The target is a cupin domain-containing protein from Actinomycetota: MAEYTVVKISEVADQAANLGHDPEQFEIRFLRNDLGCEHCGVSLARYSPGFAADGHSHNQQEEIYLLVSGRAQALVGENEVVELEPWTAIRVPPETPRALRGVGEEDAIFVKIGAPNTGPGDGRGVPEGFGWQD

The starting design is a 64-residue minibinder: NEEANRVSDRAGNDLEKMEKLVKEFLEEGKTKEEVRKIFRKAWSYMDDGDPDLHEKSEEAIAKQ

Folding the sequences together gives this model.
Amino acid sequence: MAEYTVVKISEVADQAANLGHDPEQFEIRFLRNDLGCEHCGVSLARYSPGFAADGHSHNQQEEIYLLVSGRAQALVGENEVVELEPWTAIRVPPETPRALRGVGEEDAIFVKIGAPNTGPGDGRGVPEGFGWQD
Amino acid sequence: NEEANRVSDRAGNDLEKMEKLVKEFLEEGKTKEEVRKIFRKAWSYMDDGDPDLHEKSEEAIAKQ
Repeated sequence: MAEYTVVKISEVADQAANLGHDPEQFEIRFLRNDLGCEHCGVSLARYSPGFAADGHSHNQQEEIYLLVSGRAQALVGENEVVELEPWTAIRVPPETPRALRGVGEEDAIFVKIGAPNTGPGDGRGVPEGFGWQD
Repeated sequence: NEEANRVSDRAGNDLEKMEKLVKEFLEEGKTKEEVRKIFRKAWSYMDDGDPDLHEKSEEAIAKQ
């Protein structure tokens, strides 16, 4: 018999408050452990209009951010701004600094994917000078 | 960023390593609240997250 796991995202706890964020402004649900993933991670993130999370980079993990609803911007590399509309994906190499923010009047809803599953400790803060310029 | 990067490098989600790192930060003069913020920032770098990180970091801080 094929072994598989089904997870309803609505039943996975929102970790925004545990990260020190206001759940009205930000939502993040991590699916890797509930799904039992061996090679990748998947999360759902909601950015209210204007909300920006801290930027980061990785040692090994590449990441894909798929915007499924609302509008958003990605800040990448040397502060380049990329406009994102629904059903648009951006892939970021591990070492490239990146940050996201919601724009417009609707919540921005992302599916985030990262691989390989490196275990804890792969994430890094951004270099001095990286940041939204407005 | 330096302190949050130390968490990523040295502890990940391991409680014993978090406890050692909490002691180091406190010896450097940080308050428990400052240490909590450092751990939260490091956790925010993890796109696939570990729900245990919050609970483990609070436990490590409380032991001091």

The site spans the target's strands, including F30, G41 to S43, E63, Y65 and K112, along with helical residues N18, L19, R32 and N33, a loop around H56, and the glycine-rich stretch from G119 to V126. Every structure and binding effect described here is computed rather than measured. Each variant makes one swap in the best design so far, the incumbent, and is compared with it.

## Variant 1

Summary for N to H at position 5: a predicted setback. The binder's N5 lies against target R124 and hydrogen-bonds to the G125 backbone. The histidine variant cannot be placed reliably, perhaps because a ring fits poorly so near the target's main chain. N5 stays.

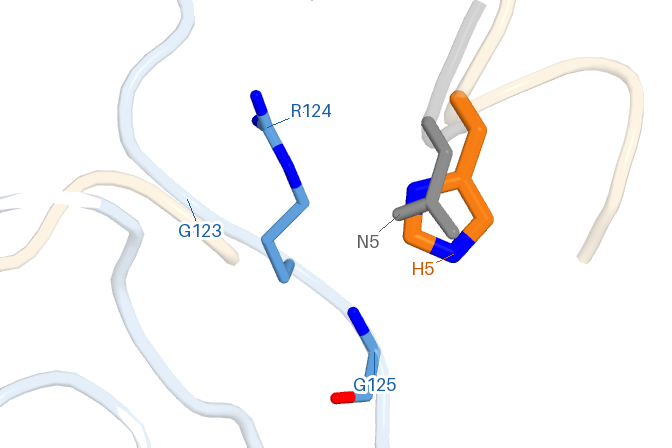
N (gray) to H (orange) at binder position 5, with target G123, R124 and G125 in blue. These views use one predicted model apiece and draw its polar contacts as dashes; a bond that most other predictions lack is treated as absent in the text.

## Variant 2

Swap D to P at position 47 and the binder is predicted to bind much like the incumbent. This loop residue keeps its backbone hydrogen bond to target S43. Proline loses a bond to target Y65 but removes a like charge near E63, effects that may cancel. D47 stays.

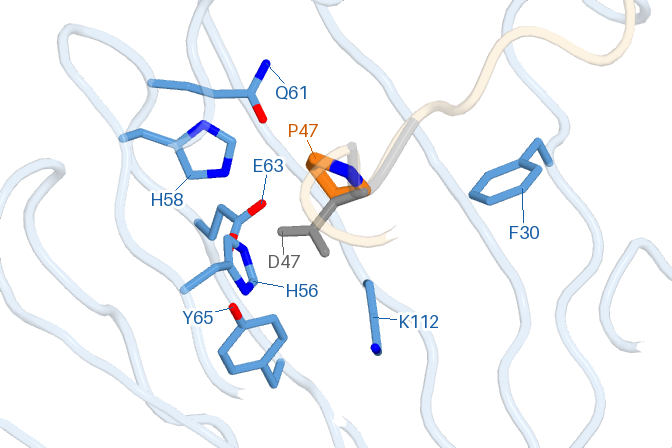
D to P at position 47, with target H56, E63, Y65 and K112.

## Variant 3

R to Q at position 40, in helix 3, favors predicted binding. Both residues hydrogen-bond to the backbone of target N18 and touch L19, though glutamine gives up G20. Elsewhere, binder D47, D50 and P51 gain contacts with target K112, N33 and Q15, respectively, suggesting that the shorter, neutral side chain lets the binder settle better. This variant becomes the incumbent.

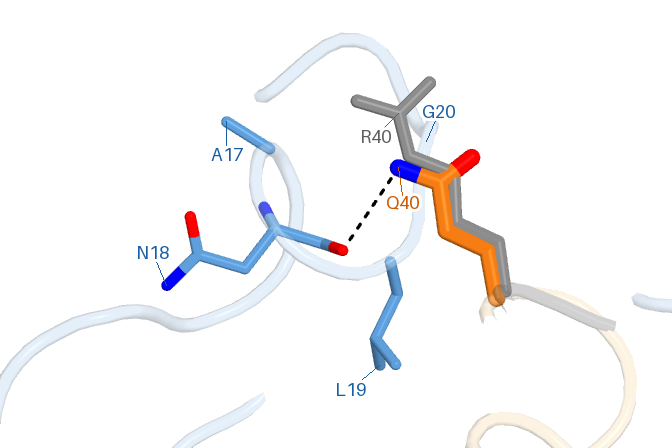
R to Q at position 40, with target N18, L19 and G20.

## Variant 4

For Q to M at position 40, the prediction is a setback. Methionine rests against target L19 and G20, but its side chain cannot donate glutamine's hydrogen bond to the N18 backbone, a likely reason for the loss. Q40 stays.

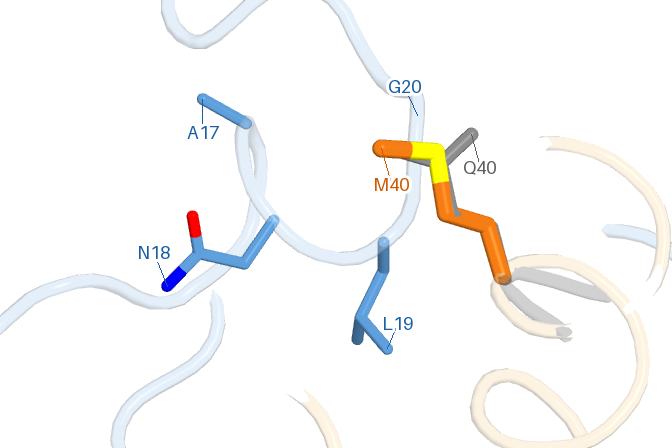
Q to M at position 40, with target N18, L19 and G20.

## Variant 5

Swap S to W at position 44 and modelled binding ends up about the same. Serine, in helix 3, only grazes target L19, whereas tryptophan contacts L19, F26, A53 and D54 and hydrogen-bonds to the D54 backbone. Binder S8, K41 and Y45 lose contacts, however, possibly offsetting the gain. S44 stays.

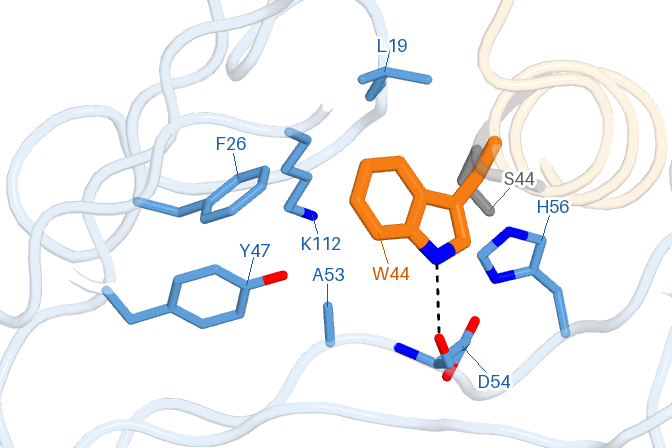
S to W at position 44, with target L19, F26, A53 and D54.

## Variant 6

G to Q at position 49, in the loop after helix 3, strongly disfavors predicted binding. Glycine just brushes target F30 and R32, and with glutamine no dependable complex emerges. The loop may need glycine's flexibility or small size. G49 stays.

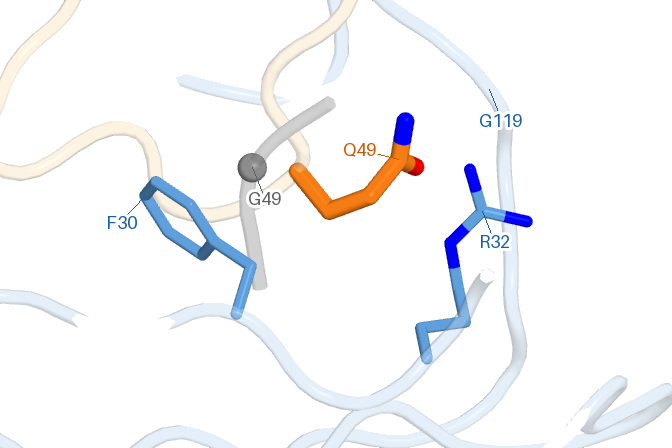
G to Q at position 49, with target F30, R32 and G119.

## Variant 7

Summary for G to Y at position 49: a large predicted setback. Glycine's light contact with target F30 and R32 again gives way to an uncertain placement. That an amide and an aromatic ring both fare badly suggests a limit on space or backbone shape. The incumbent stands.

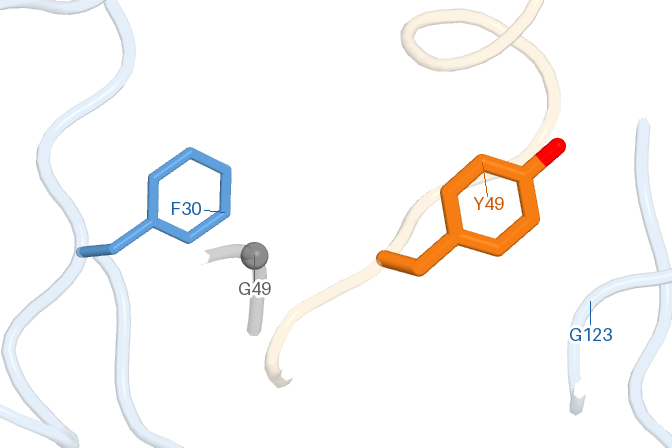
G to Y at position 49, with target F30 and G123.

## Variant 8

Swap Y to L at position 45 and expected binding becomes far weaker. Tyrosine, in helix 3, lies against target H56 and G123 to G125, and its backbone hydrogen-bonds to H56. The leucine variant has no trustworthy placement, so the broad, flat ring may be an anchor. Y45 stays.

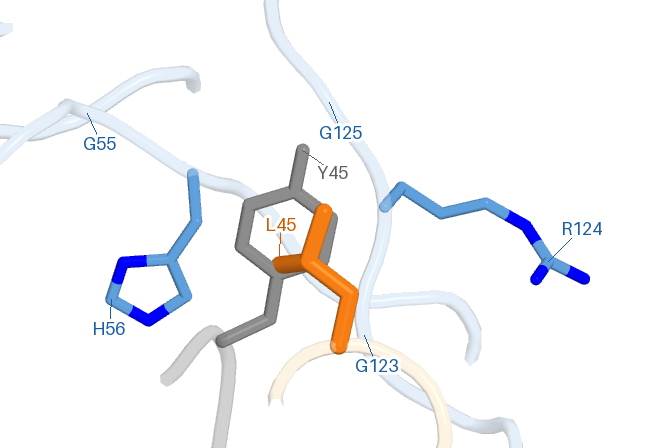
Y to L at position 45, with target H56 and G123 to G125.

## Variant 9

N to R at position 13, in a binder loop, has little influence on predicted binding. Both side chains touch target P120. Arginine brings a positive charge near target R32, apparently at little net cost. N13 stays.

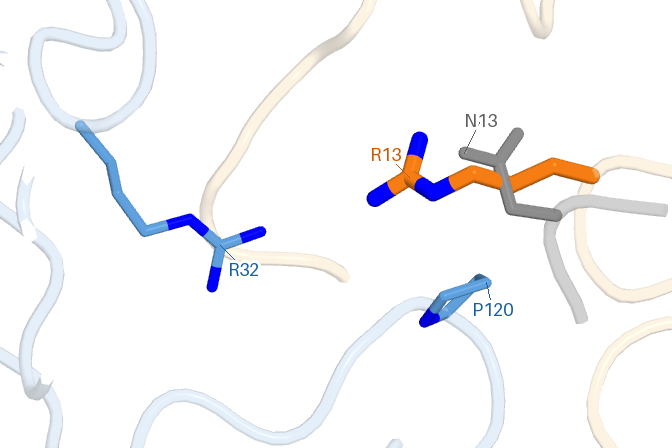
N to R at position 13, with target R32 and P120.

## Variant 10

For Q to I at position 40, the computed result is a setback. Isoleucine still touches target L19, but hydrogen bonds to N18 disappear from both this position and binder H54. As with methionine, nonpolar contact seems a poor substitute. Q40 stays.

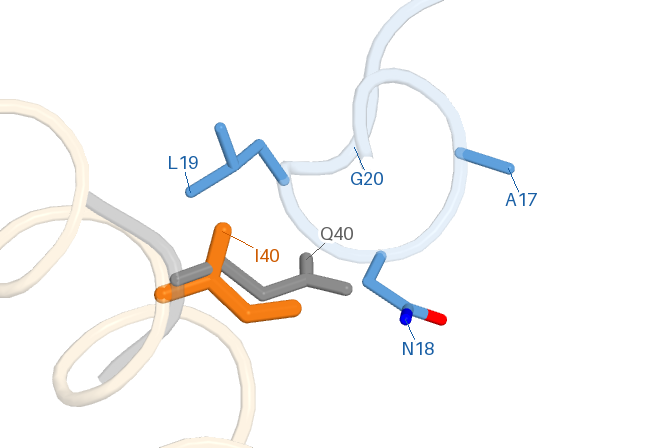
Q to I at position 40, with target N18, L19 and G20.

## Variant 11

Swap D to H at position 50 and predicted binding stays level with the incumbent's. This loop residue trades a hydrogen bond to target N33 for a glancing contact with R32. Binder P51 leaves target Q15, while binder Y45 gains a backbone hydrogen bond to target H58, which may compensate. D50 stays.

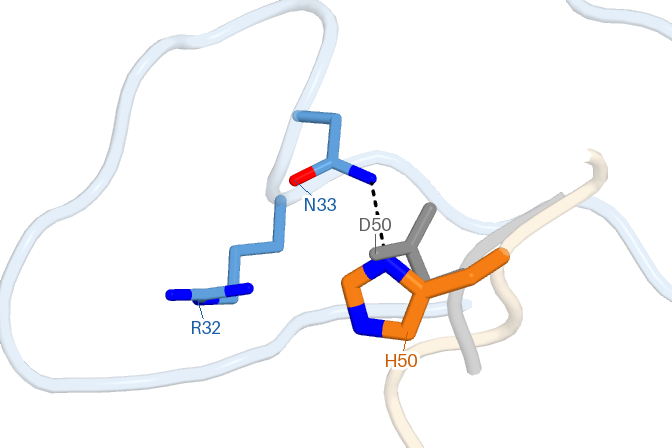
D to H at position 50, with target R32 and N33.

## Variant 12

H to S at position 54, in helix 4, strongly disfavors modelled binding. Histidine rests on target N18 and hydrogen-bonds to both its backbone and side chain. Serine is probably too short to do the same, although the variant's position on the target is uncertain. H54 stays.

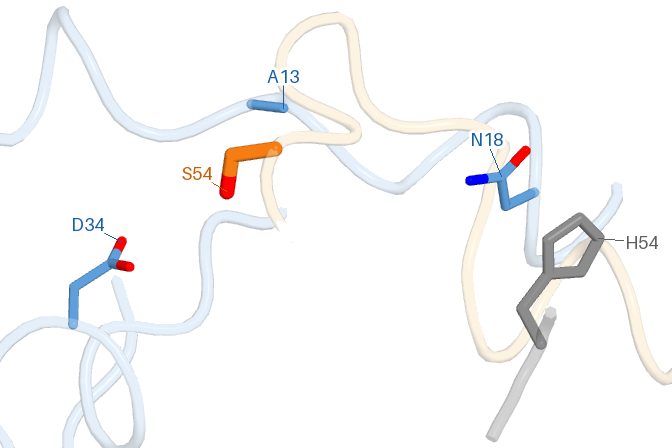
H to S at position 54, overlaid on the incumbent's pose, with target A13, N18 and D34.

## Variant 13

Summary for K to E at position 41: a roughly neutral change in predicted binding. A salt bridge from helix 3 to target D54 becomes a pairing of like charges, and binder Y45 and D47 lose hydrogen bonds. The contacts do not explain why this costs so little. K41 stays.

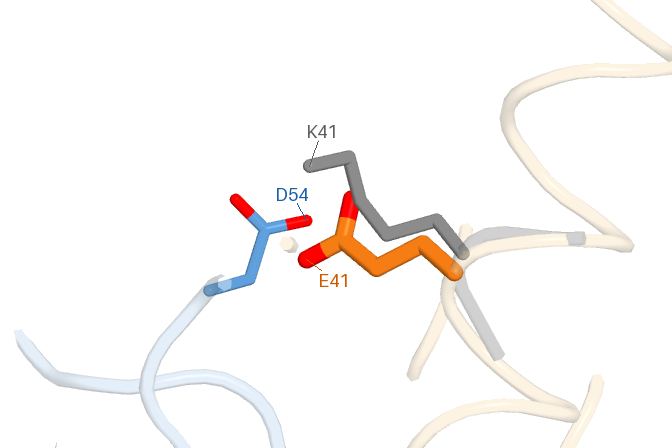
K to E at position 41, with target D54.

## Variant 14

Swap M to Q at position 46 and the design is predicted to bind more strongly. In this loop, methionine leans on target P120, whereas glutamine only skims F30 and G119 to G123. Binder K41, Y45 and D47 also lose polar interactions, so the contacts leave the gain unexplained, though an amide may suit this glycine-rich surface. This variant becomes the incumbent.

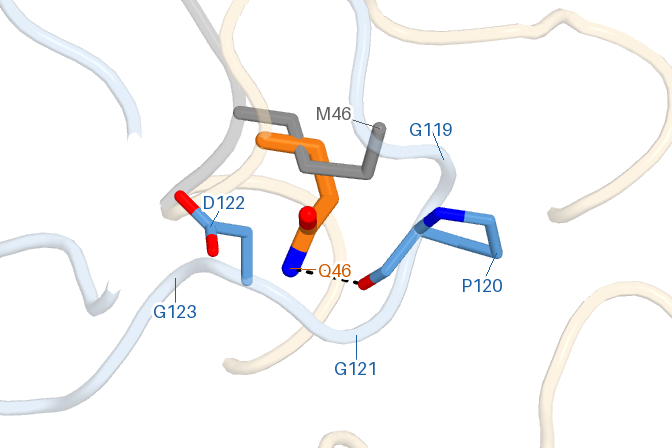
M to Q at position 46, with target G119 to G123.

## Variant 15

Q to R at position 40, restoring the starting residue, strongly disfavors predicted binding. Arginine keeps the hydrogen bond to target N18 and adds contact with G20, while binder N13 and W43 gain contacts too. Binder H54, however, loses its bond to the target's N18 backbone, hinting that arginine's length or charge disturbs this patch. Q40 stays.

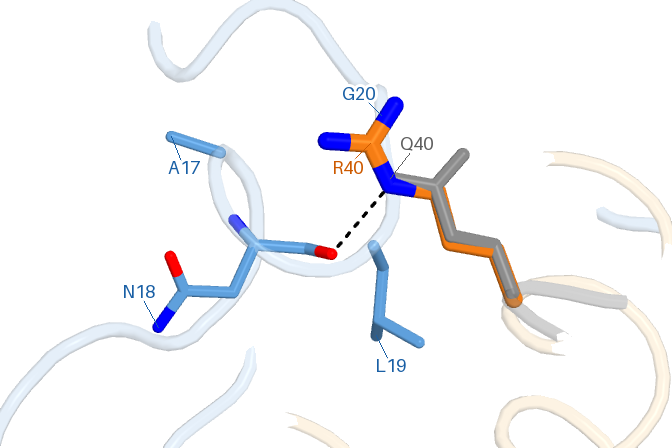
Q to R at position 40, with target N18, L19 and G20.

## Variant 16

Summary for D to I at position 48: a predicted improvement. This loop residue exchanges its salt bridge with target R32 for a backbone hydrogen bond to it, and nestles against R32, G41, V42 and I113. Binder D47 also gains hydrogen bonds to target S43, H56 and Y65. A branched hydrocarbon plausibly suits these nonpolar strand residues and seats the loop better. This variant becomes the incumbent.

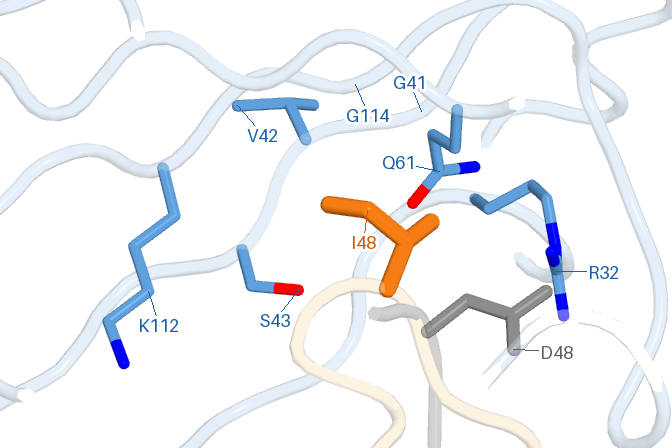
D to I at position 48, with target R32, G41, V42 and S43.

## What the target wants

The best design carries Q40, Q46 and I48 and is predicted to bind far better than the start: NEEANRVSDRAGNDLEKMEKLVKEFLEEGKTKEEVRKIFQKAWSYQDIGDPDLHEKSEEAIAKQ

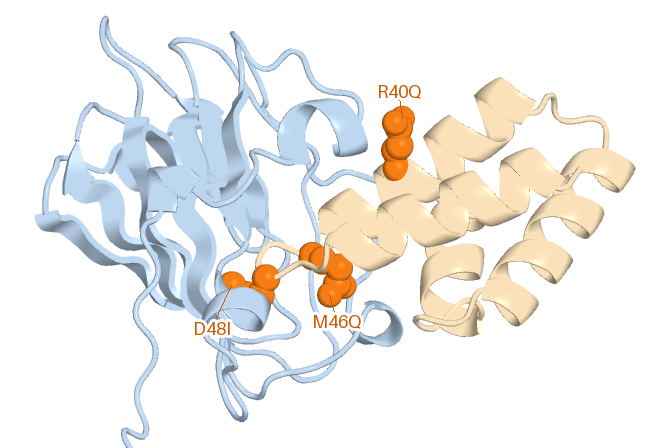
The final complex, with the target pale blue, the binder pale orange and side chains that differ from the start as orange spheres.

The predictions favor an interface carried by the binder's helix 3, the following loop and the start of helix 4. Beside target N18, they prefer neutral, hydrogen-bonding glutamine at binder position 40 over arginine, methionine or isoleucine, and histidine at 54 over serine. Along the target's glycine-rich stretch, they favor amides at binder positions 5 and 46 and tyrosine's ring at 45. Against the strands, they favor hydrophobic isoleucine at 48, followed by glycine at 49.

The costliest swaps in these models, and so the ones to avoid, add bulk at 49, shrink Y45 or H54, or return arginine to 40. Binder positions 13, 41, 44, 47 and 50 each tolerate the one alternative tried, and extra contacts or salt bridges alone do not ensure stronger predicted binding.